Q: The target is a P-loop containing nucleoside triphosphate hydrolase protein from Marasmiineae.

Target sequence: MILAFLRPFPFARPPRVGFRSQSSFIIQEPPSSAPRIVPTPLIFVSATSWDQTSSRQGFSVLAQMYAEKGYTCLDTDLSIPTDKISALDMMQHFESELSTIVKTSSNPFPPILFARNTICLITQTYISSHPASGLVLISPPSSNHAHGLPEFNYEPQFPIVVVDTPGGMERLQAENRLVKENRVHRIVVDDVEGQEAFVRMEEWMDEIGI

Starting minibinder sequence: MFAEKLFEELEENKVFRRFIKDLKKKGRYDAFYEHFMENYEDEEEDDEELLEEKKEKNLEAIEKYMKSKQ

The predicted pose of the binder on its target:
């Protein structure tokens, strides 16, 4: 079917010594036993070659669990260029790669993006110039400035939720502009990779009407 | 543009028009339209085989969505 031709299978660009690595994604589609089909895709964004804080940890499991609930999930891993570039140019590079993944999927529905830790900076950059159905920021950085980036000054045009532990959320309330200014929804859980987080994020997606 | 031509052809479909009406009611039309235009911004305008392919794919996805809401 046409969908199969639109996803680059993680594979195809090896092995090119001295060339740029290629980003990849894996699609998890709902099984026939799913209680419903939700057309809005969920895109889980990571960049394991860039972020050493395990930003992708748990995403394959989360994508599988949401697929069983009827969502089409893309579990992505963005690449970095071989040349040294500024933090701002790096975000633009990631934005371009994520845009390519979204276009390649050819899904008519704008996605909900999931990001964790420093990868949240990538999705914040992406939504500043691209439409989305929603944004899930899991344990985001307190500020962009600590990462050599201008502060995120975007006025949200769609729902954003921040997910963190009690201590993490307390820090964000003090230091993160979106949380301080009450521009986002908040989910506070003891384990951002646990069942409660999964359930609360699904409830939030239902509430925003995707 | 390819994206504009595709959108016009989709608008000929009754289910697609109901879908667009529903999006406008929910305030989600602008995001959908911008996303749609981005999806096909680089495609060649006169690729008729690709046009039919994408039309069928889009209608399949939208029909599934509209059916799931019943």

A: All structures and outcomes here come from computer predictions, not from measurements.

Q: What happens when the binder takes the swaps E53->W, K57->Y, I62->W and Y65->L, all in helix 4?

A: The step is predicted to be strongly deleterious, so the starting sequence remains the working design. Originally, binder I62 and Y65 both rest against target F109, with Y65 also meeting target P39, while binder E53 and K57 make little or no contact. Reshaping that hydrophobic packing may be the cause, but the variant cannot be placed reliably on the target.

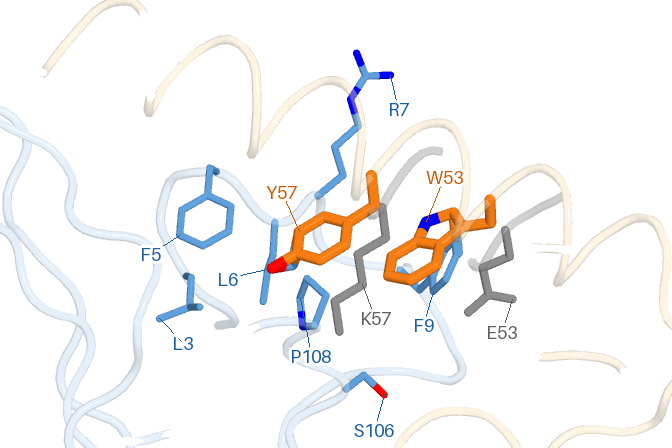
Binder swaps K57->Y and E53->W, with old side chains in gray, new ones in orange and target residues, including F5, S106 and P108, in blue. These views use one predicted model apiece and draw its polar contacts as dashes; only those that persist from model to model count as bonds in the text.

Q: What about R28->E and F32->L in helix 3?

A: The calculation disfavors the pair, and it is dropped. Binder R28 donates a hydrogen bond to the backbone of target I208, whereas glutamate, a poor partner for a backbone carbonyl, finds no lasting contact. Binder F32 sits against target P108, but the smaller leucine only grazes target P108 and P110. Either loss could be responsible.

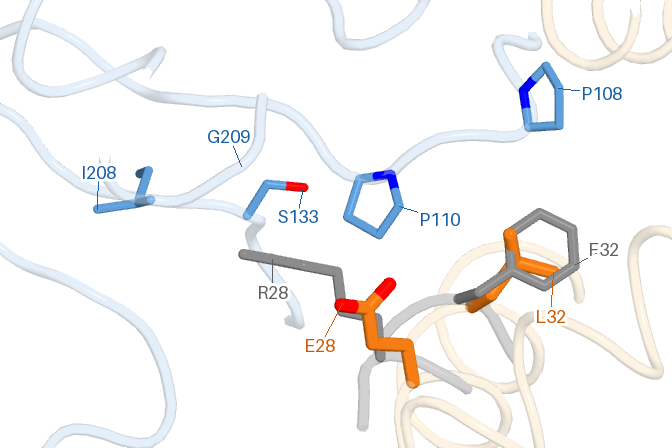
Binder swaps R28->E and F32->L, with target P108, P110 and I208.

Q: How do F32->Y, H35->Y, K54->M and Y65->I fare?

A: The modelled interface deteriorates sharply, and none is kept. In the working design, binder H35 hydrogen-bonds to the backbone of target N107 and F109 and nestles among target P108, F109, P110 and P131. Binder F32 and Y65 touch the same proline-rich loop, while K54 skims target S106. Altering so much around this loop may spoil the fit, though no dependable arrangement emerges to show how.

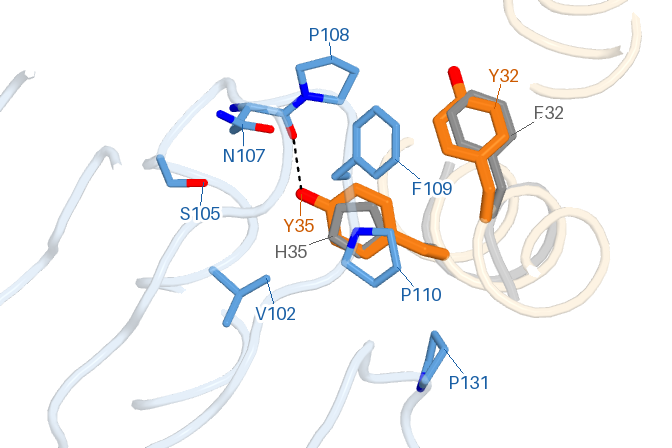
Binder swaps H35->Y and F32->Y, with target N107, P108, F109, P110 and P131.

Q: And E34->A with E38->N, in helix 3?

A: They are predicted to impair binding and are set aside. Alanine at binder position 34 still leans on target P131. Binder E38, however, hydrogen-bonds to target H130, and the shorter, uncharged asparagine only brushes target K103, H130 and P131. That lost bond is the likelier cause, although neither swap is tested alone.

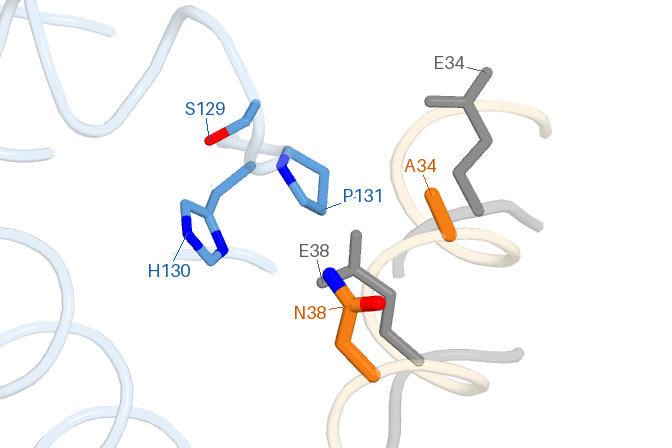
Binder swaps E38->N and E34->A, with target S129, H130 and P131.

Q: What do A31->L, N39->M and K57->R do?

A: Together they are predicted to be neutral, and the working design stays as it is. Binder L31 settles against target P110, P131 and A132, which alanine hardly reaches, and binder R57 rests on target S106. At binder position 39, methionine trades a hydrogen bond to the target N107 backbone for packing against target V102, S106 and N107. The gains and the loss may cancel.

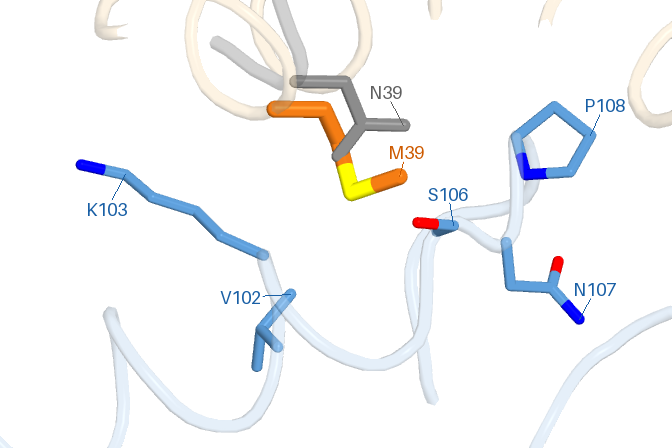
Binder swap N39->M, with target V102, S106 and N107.

Q: What comes of F19->S, N39->Q and K57->Y?

A: The modelled interface improves, and this becomes the working design. Binder Y57 lies against target S106 and hydrogen-bonds to its backbone, where lysine makes only glancing contact. Binder S19, in helix 2, gives up phenylalanine's contact with target F109, and binder Q39 loses the bond to target N107. Meanwhile, binder F32 gains packing against target F109 and P110. The new contacts seem to outweigh the losses, but no single swap can take the credit.

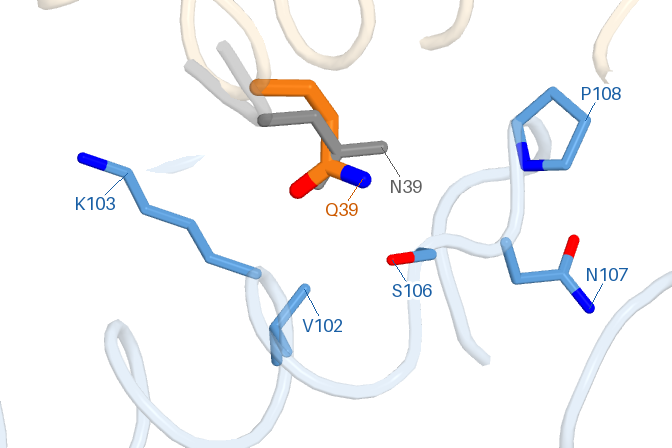
Binder swap N39->Q, with target V102, K103, S106 and N107.

Q: From there, what about L23->Y in helix 2 and F32->W in helix 3?

A: This step is heavily disfavored by the calculation and is discarded. Binder L23 and F32 both press on target F109, with F32 also covering the prolines on either side. Larger aromatic side chains may overcrowd this patch, although the variant has no trustworthy placement to confirm it.

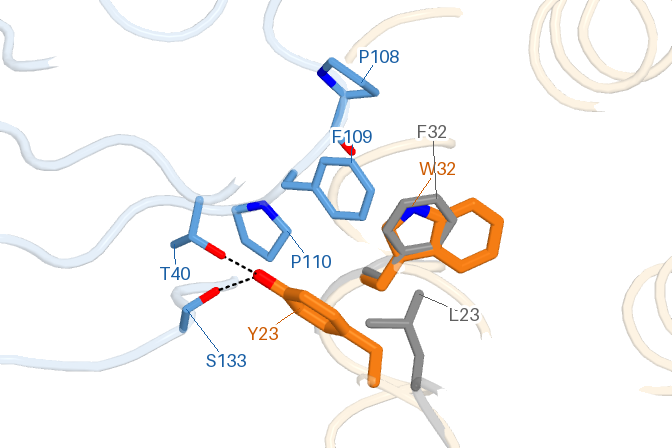
Binder swaps F32->W and L23->Y, with target P108, F109 and P110.

Q: How does the binder respond to E8->D, H35->N and S68->N?

A: The combination is predicted to be deleterious and is not kept. Binder N35 hydrogen-bonds to the backbone of target N107 and P108, but lacks the histidine ring's packing against target P108 and F109. Binder F32 also loses target P110. Binder position 8 stays off the interface and 68 stays at its fringe. Although binder Q39 gains bonds to the backbone of target V102 and S106, these apparently cannot replace the lost packing.

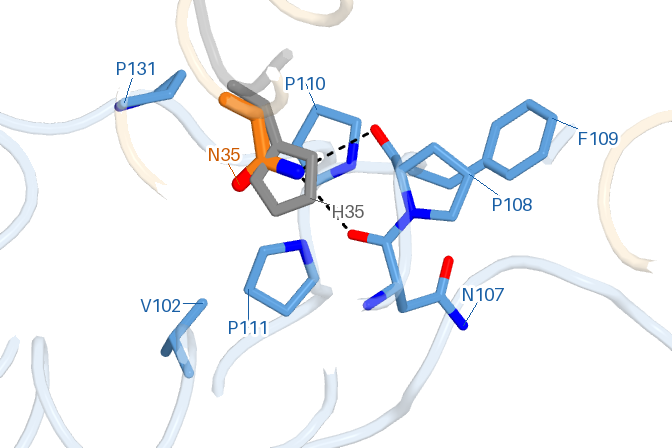
Binder swap H35->N, with target N107, P108, F109, P110 and P131.

Q: What about H35->Y, Y57->R, N58->E and A61->E?

A: These are predicted to impair binding, so the working design stands. Binder Y35 keeps the bond to the target N107 backbone and packs broadly, but binder R57 loses tyrosine's hold on target S106. Binder E58 and E61 put negative charges near nonpolar target P108, which may be costly because carboxylates prefer water. The individual effects cannot be separated.

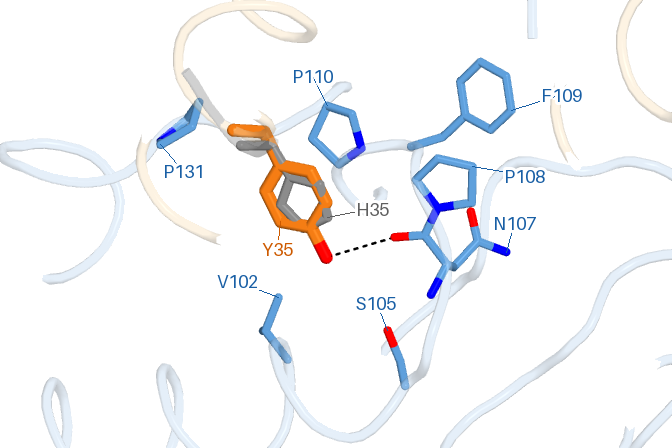
Binder swap H35->Y, with target V102, N107, P108, F109 and P110.

Q: And H35->R, E38->H, Q39->V and Y65->N?

A: The calculation strongly disfavors this set, and it is dropped. No reliable complex is predicted. Binder Q39 has little contact to lose, but the step replaces binder H35 at the proline-rich loop, E38 at target H130, and Y65 at target P39 and F109. Flexible arginine and small, polar asparagine are plausibly poor substitutes for rings on these surfaces.

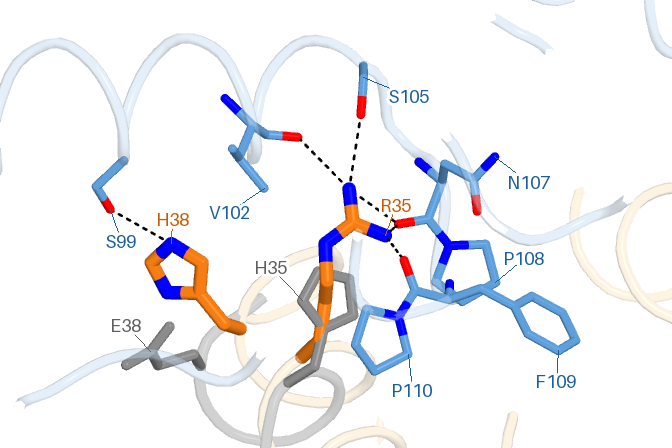
Binder swaps H35->R and E38->H, with target V102, N107, P108 and F109.

Q: What follows from A31->G, E38->D, Y57->F and Y65->A?

A: The modelled interface deteriorates badly, and nothing carries forward. With no credible placement, the explanation rests on the old contacts. Phenylalanine lacks the hydroxyl that binder Y57 offers the target S106 backbone, aspartate may fall short of target H130, and alanine removes the ring covering target P39 and F109. Glycine could also loosen binder helix 3.

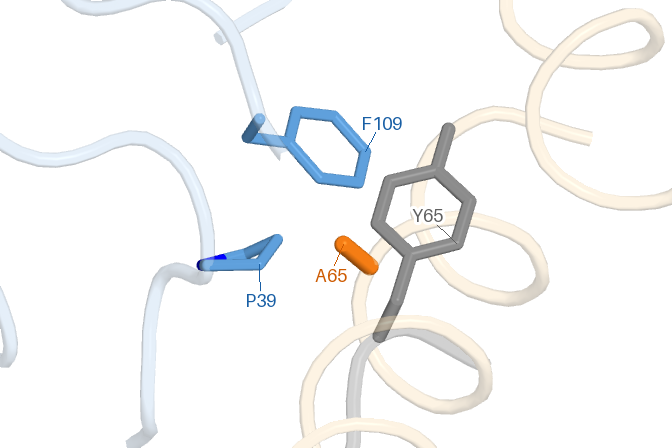
Binder swap Y65->A, with target P39 and F109.

Q: How about F7->W, E44->D, Y57->K and K64->D?

A: This step is predicted to be beneficial and gives the new working design. In helix 4, binder D64 rests against target I37 and P39, where lysine has no stable contact. Binder A61 gains target F109, and binder K69 bonds to the target G209 backbone. Binder W7 and D44 stay off the target, and restoring K57 gives up the bond to target S106. Closer seating of the end of helix 4 may more than repay that loss.

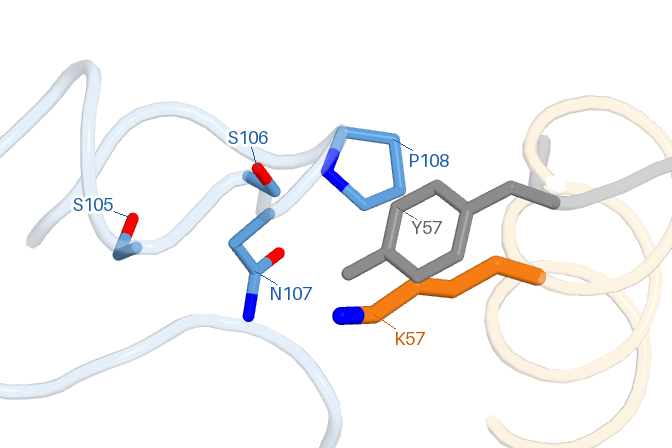
Binder swap Y57->K, with target S105 and S106.

Q: What do Q39->V and Y40->F do in helix 3?

A: They are predicted to improve binding, and both join the working design. Binder Q39, which by now bonds to the target N107 backbone, gives way to a valine that sits against target S106. Binder F40 also settles on that serine, which tyrosine only skims, and binder E38 gains packing against target K103. Snug nonpolar contact may suit this spot. Valine also appears in an earlier, strongly disfavored set, which suggests that its companions or the surrounding sequence were the trouble there.

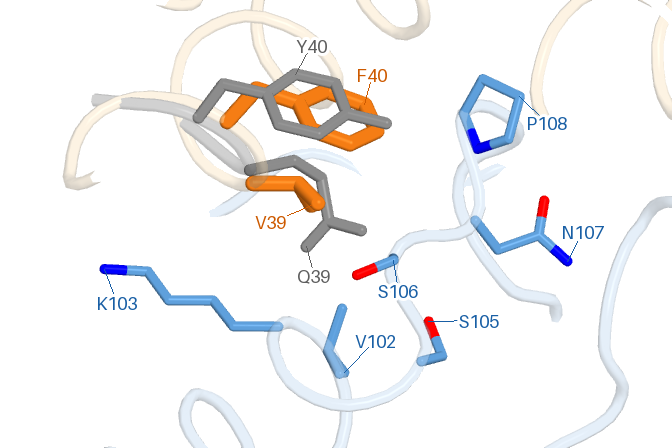
Binder swaps Q39->V and Y40->F, with target K103, S106 and N107.

Q: And R28->K with K54->M?

A: The pair is predicted to be strongly deleterious and is rejected. Binder R28 now hydrogen-bonds to the target S133 side chain and the backbone of target S133 and I208. Lysine keeps the charge but lacks arginine's broad array of donors, and only brushes target I208 and G209. Methionine loses the bond that binder K54 now makes to target S106.

The binder also shifts. Its F16 and S19 come into contact with the target, but its E41 loses a salt bridge to target K103, and its N58 and A61 leave target P108. The lost hydrogen bonds may therefore help hold the binder in register.

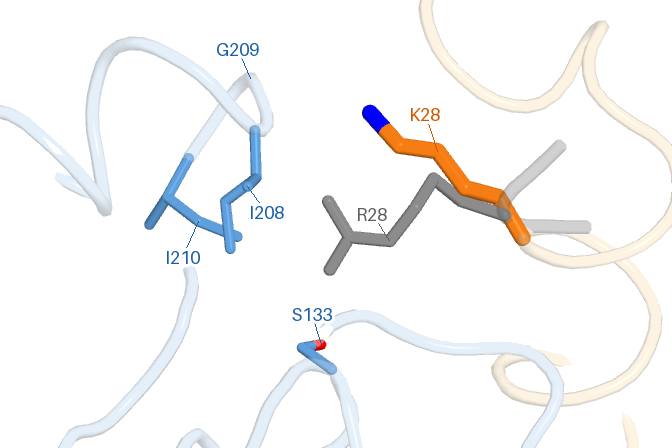
Binder swap R28->K, with target S133, I208 and G209.

Q: What happens with R28->E, H35->F, F40->Y and E41->P?

A: Predicted binding is severely impaired, so the working design is unchanged. The variant's placement is uncertain, but chemistry suggests reasons. Glutamate cannot donate the hydrogen bonds of binder R28, phenylalanine cannot reproduce those from binder H35 to target N107 and F109, and proline removes the charge that pairs with target K103.

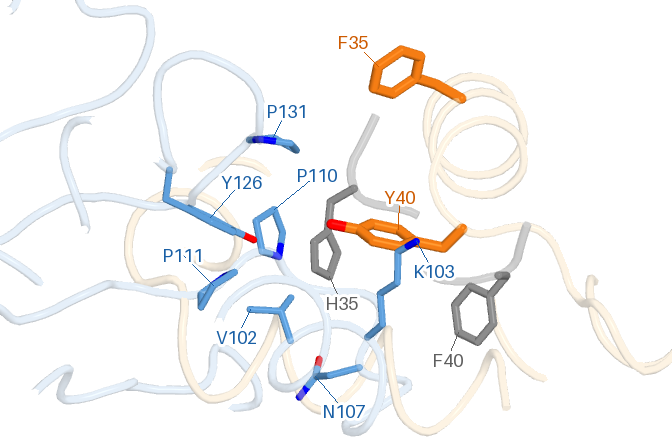
Binder swaps H35->F and F40->Y, overlaid on the earlier design's pose, with target V102, K103, N107 and P131.

Q: What about A31->I, H35->R, E41->Q and Y65->I?

A: The modelled interface deteriorates greatly, and the swaps are left behind. Binder A31 makes only light contact, but the others remove the histidine at the target's proline-rich loop, the charge facing target K103, and the ring against target P39 and F109. No convincing complex emerges to show which matters most.

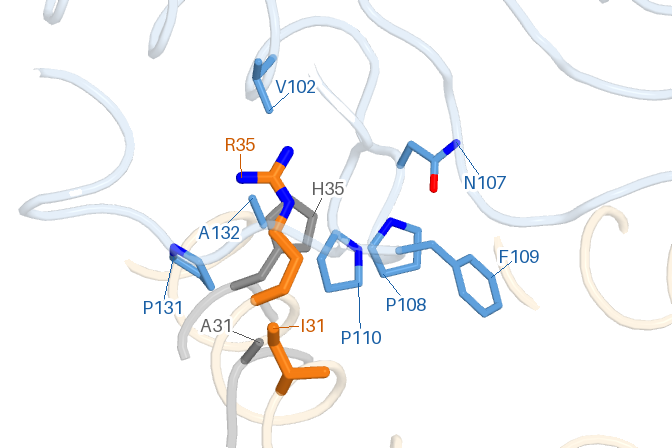
Binder swaps H35->R and A31->I, with target N107, P110, P131 and A132.

Q: How do R28->F, H35->W, N58->I and K69->W fare?

A: They are strongly disfavored by the calculation and are not adopted. Phenylalanine cannot make the bonds of binder R28 to target S133 and I208, and tryptophan may be too bulky for the niche of binder H35. Binder N58 rests on target P108 beforehand, while binder K69 no longer has a lasting contact. The variant cannot be positioned with confidence, so the cause remains an inference.

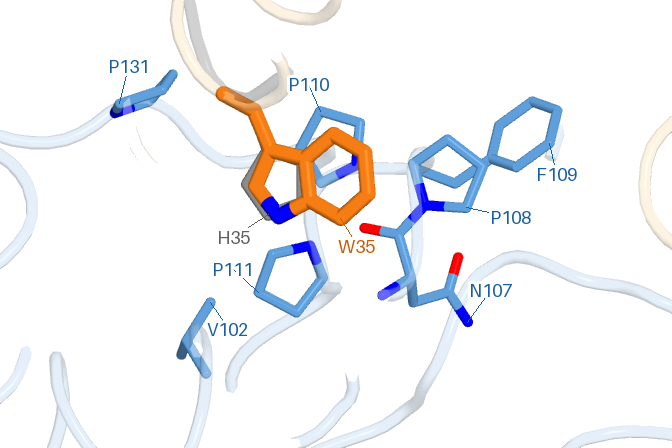
Binder swap H35->W, overlaid on the earlier design's pose, with target N107, P108, F109, P110 and P131.

Q: Which design comes out best overall?

A: It is the working design reached with Q39->V and Y40->F, whose modelled interface is confident and far better than the starting one. Relative to the start, it carries F7->W, F19->S, N39->V, Y40->F, E44->D and K64->D, with position 57 back at lysine.

Final sequence: MFAEKLWEELEENKVFRRSIKDLKKKGRYDAFYEHFMEVFEDEDEDDEELLEEKKEKNLEAIEDYMKSKQ

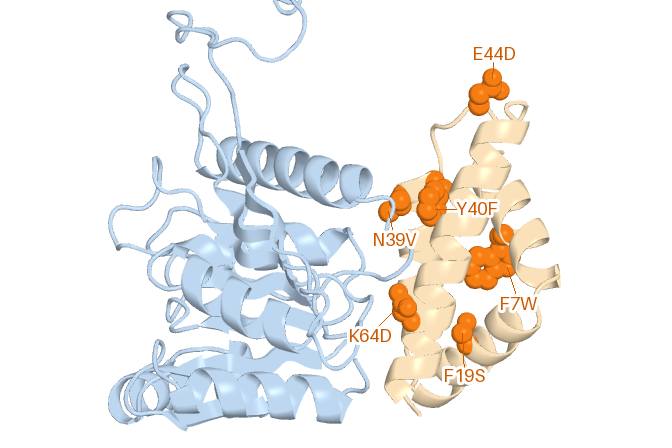
The whole final complex, with the target in pale blue, the binder in pale orange and side chains that differ from the start as orange spheres.

Q: What does this target want from a binder?

A: The predictions favor close packing by helices 3 and 4 around target P108, F109 and P110. Binder H35 supplies a compact ring that also hydrogen-bonds to the loop's backbone, while binder F32, A61, I62 and Y65 provide hydrophobic cover. Nearby, they favor nonpolar binder V39 and F40 against target S106, and the short D64 beside target I37 and P39.

Around that core, the favored design keeps specific polar partners: binder R28 for target S133 and I208, binder E38 for target H130, binder E41 for target K103, and binder K54 for target S106.

Every step that replaces binder R28, F32, H35, E38 or Y65 is disfavored, though always alongside other swaps. The predictions thus argue against crowding or thinning the core and against stripping its polar anchors, even with similar side chains, and favor refining the edges of the interface.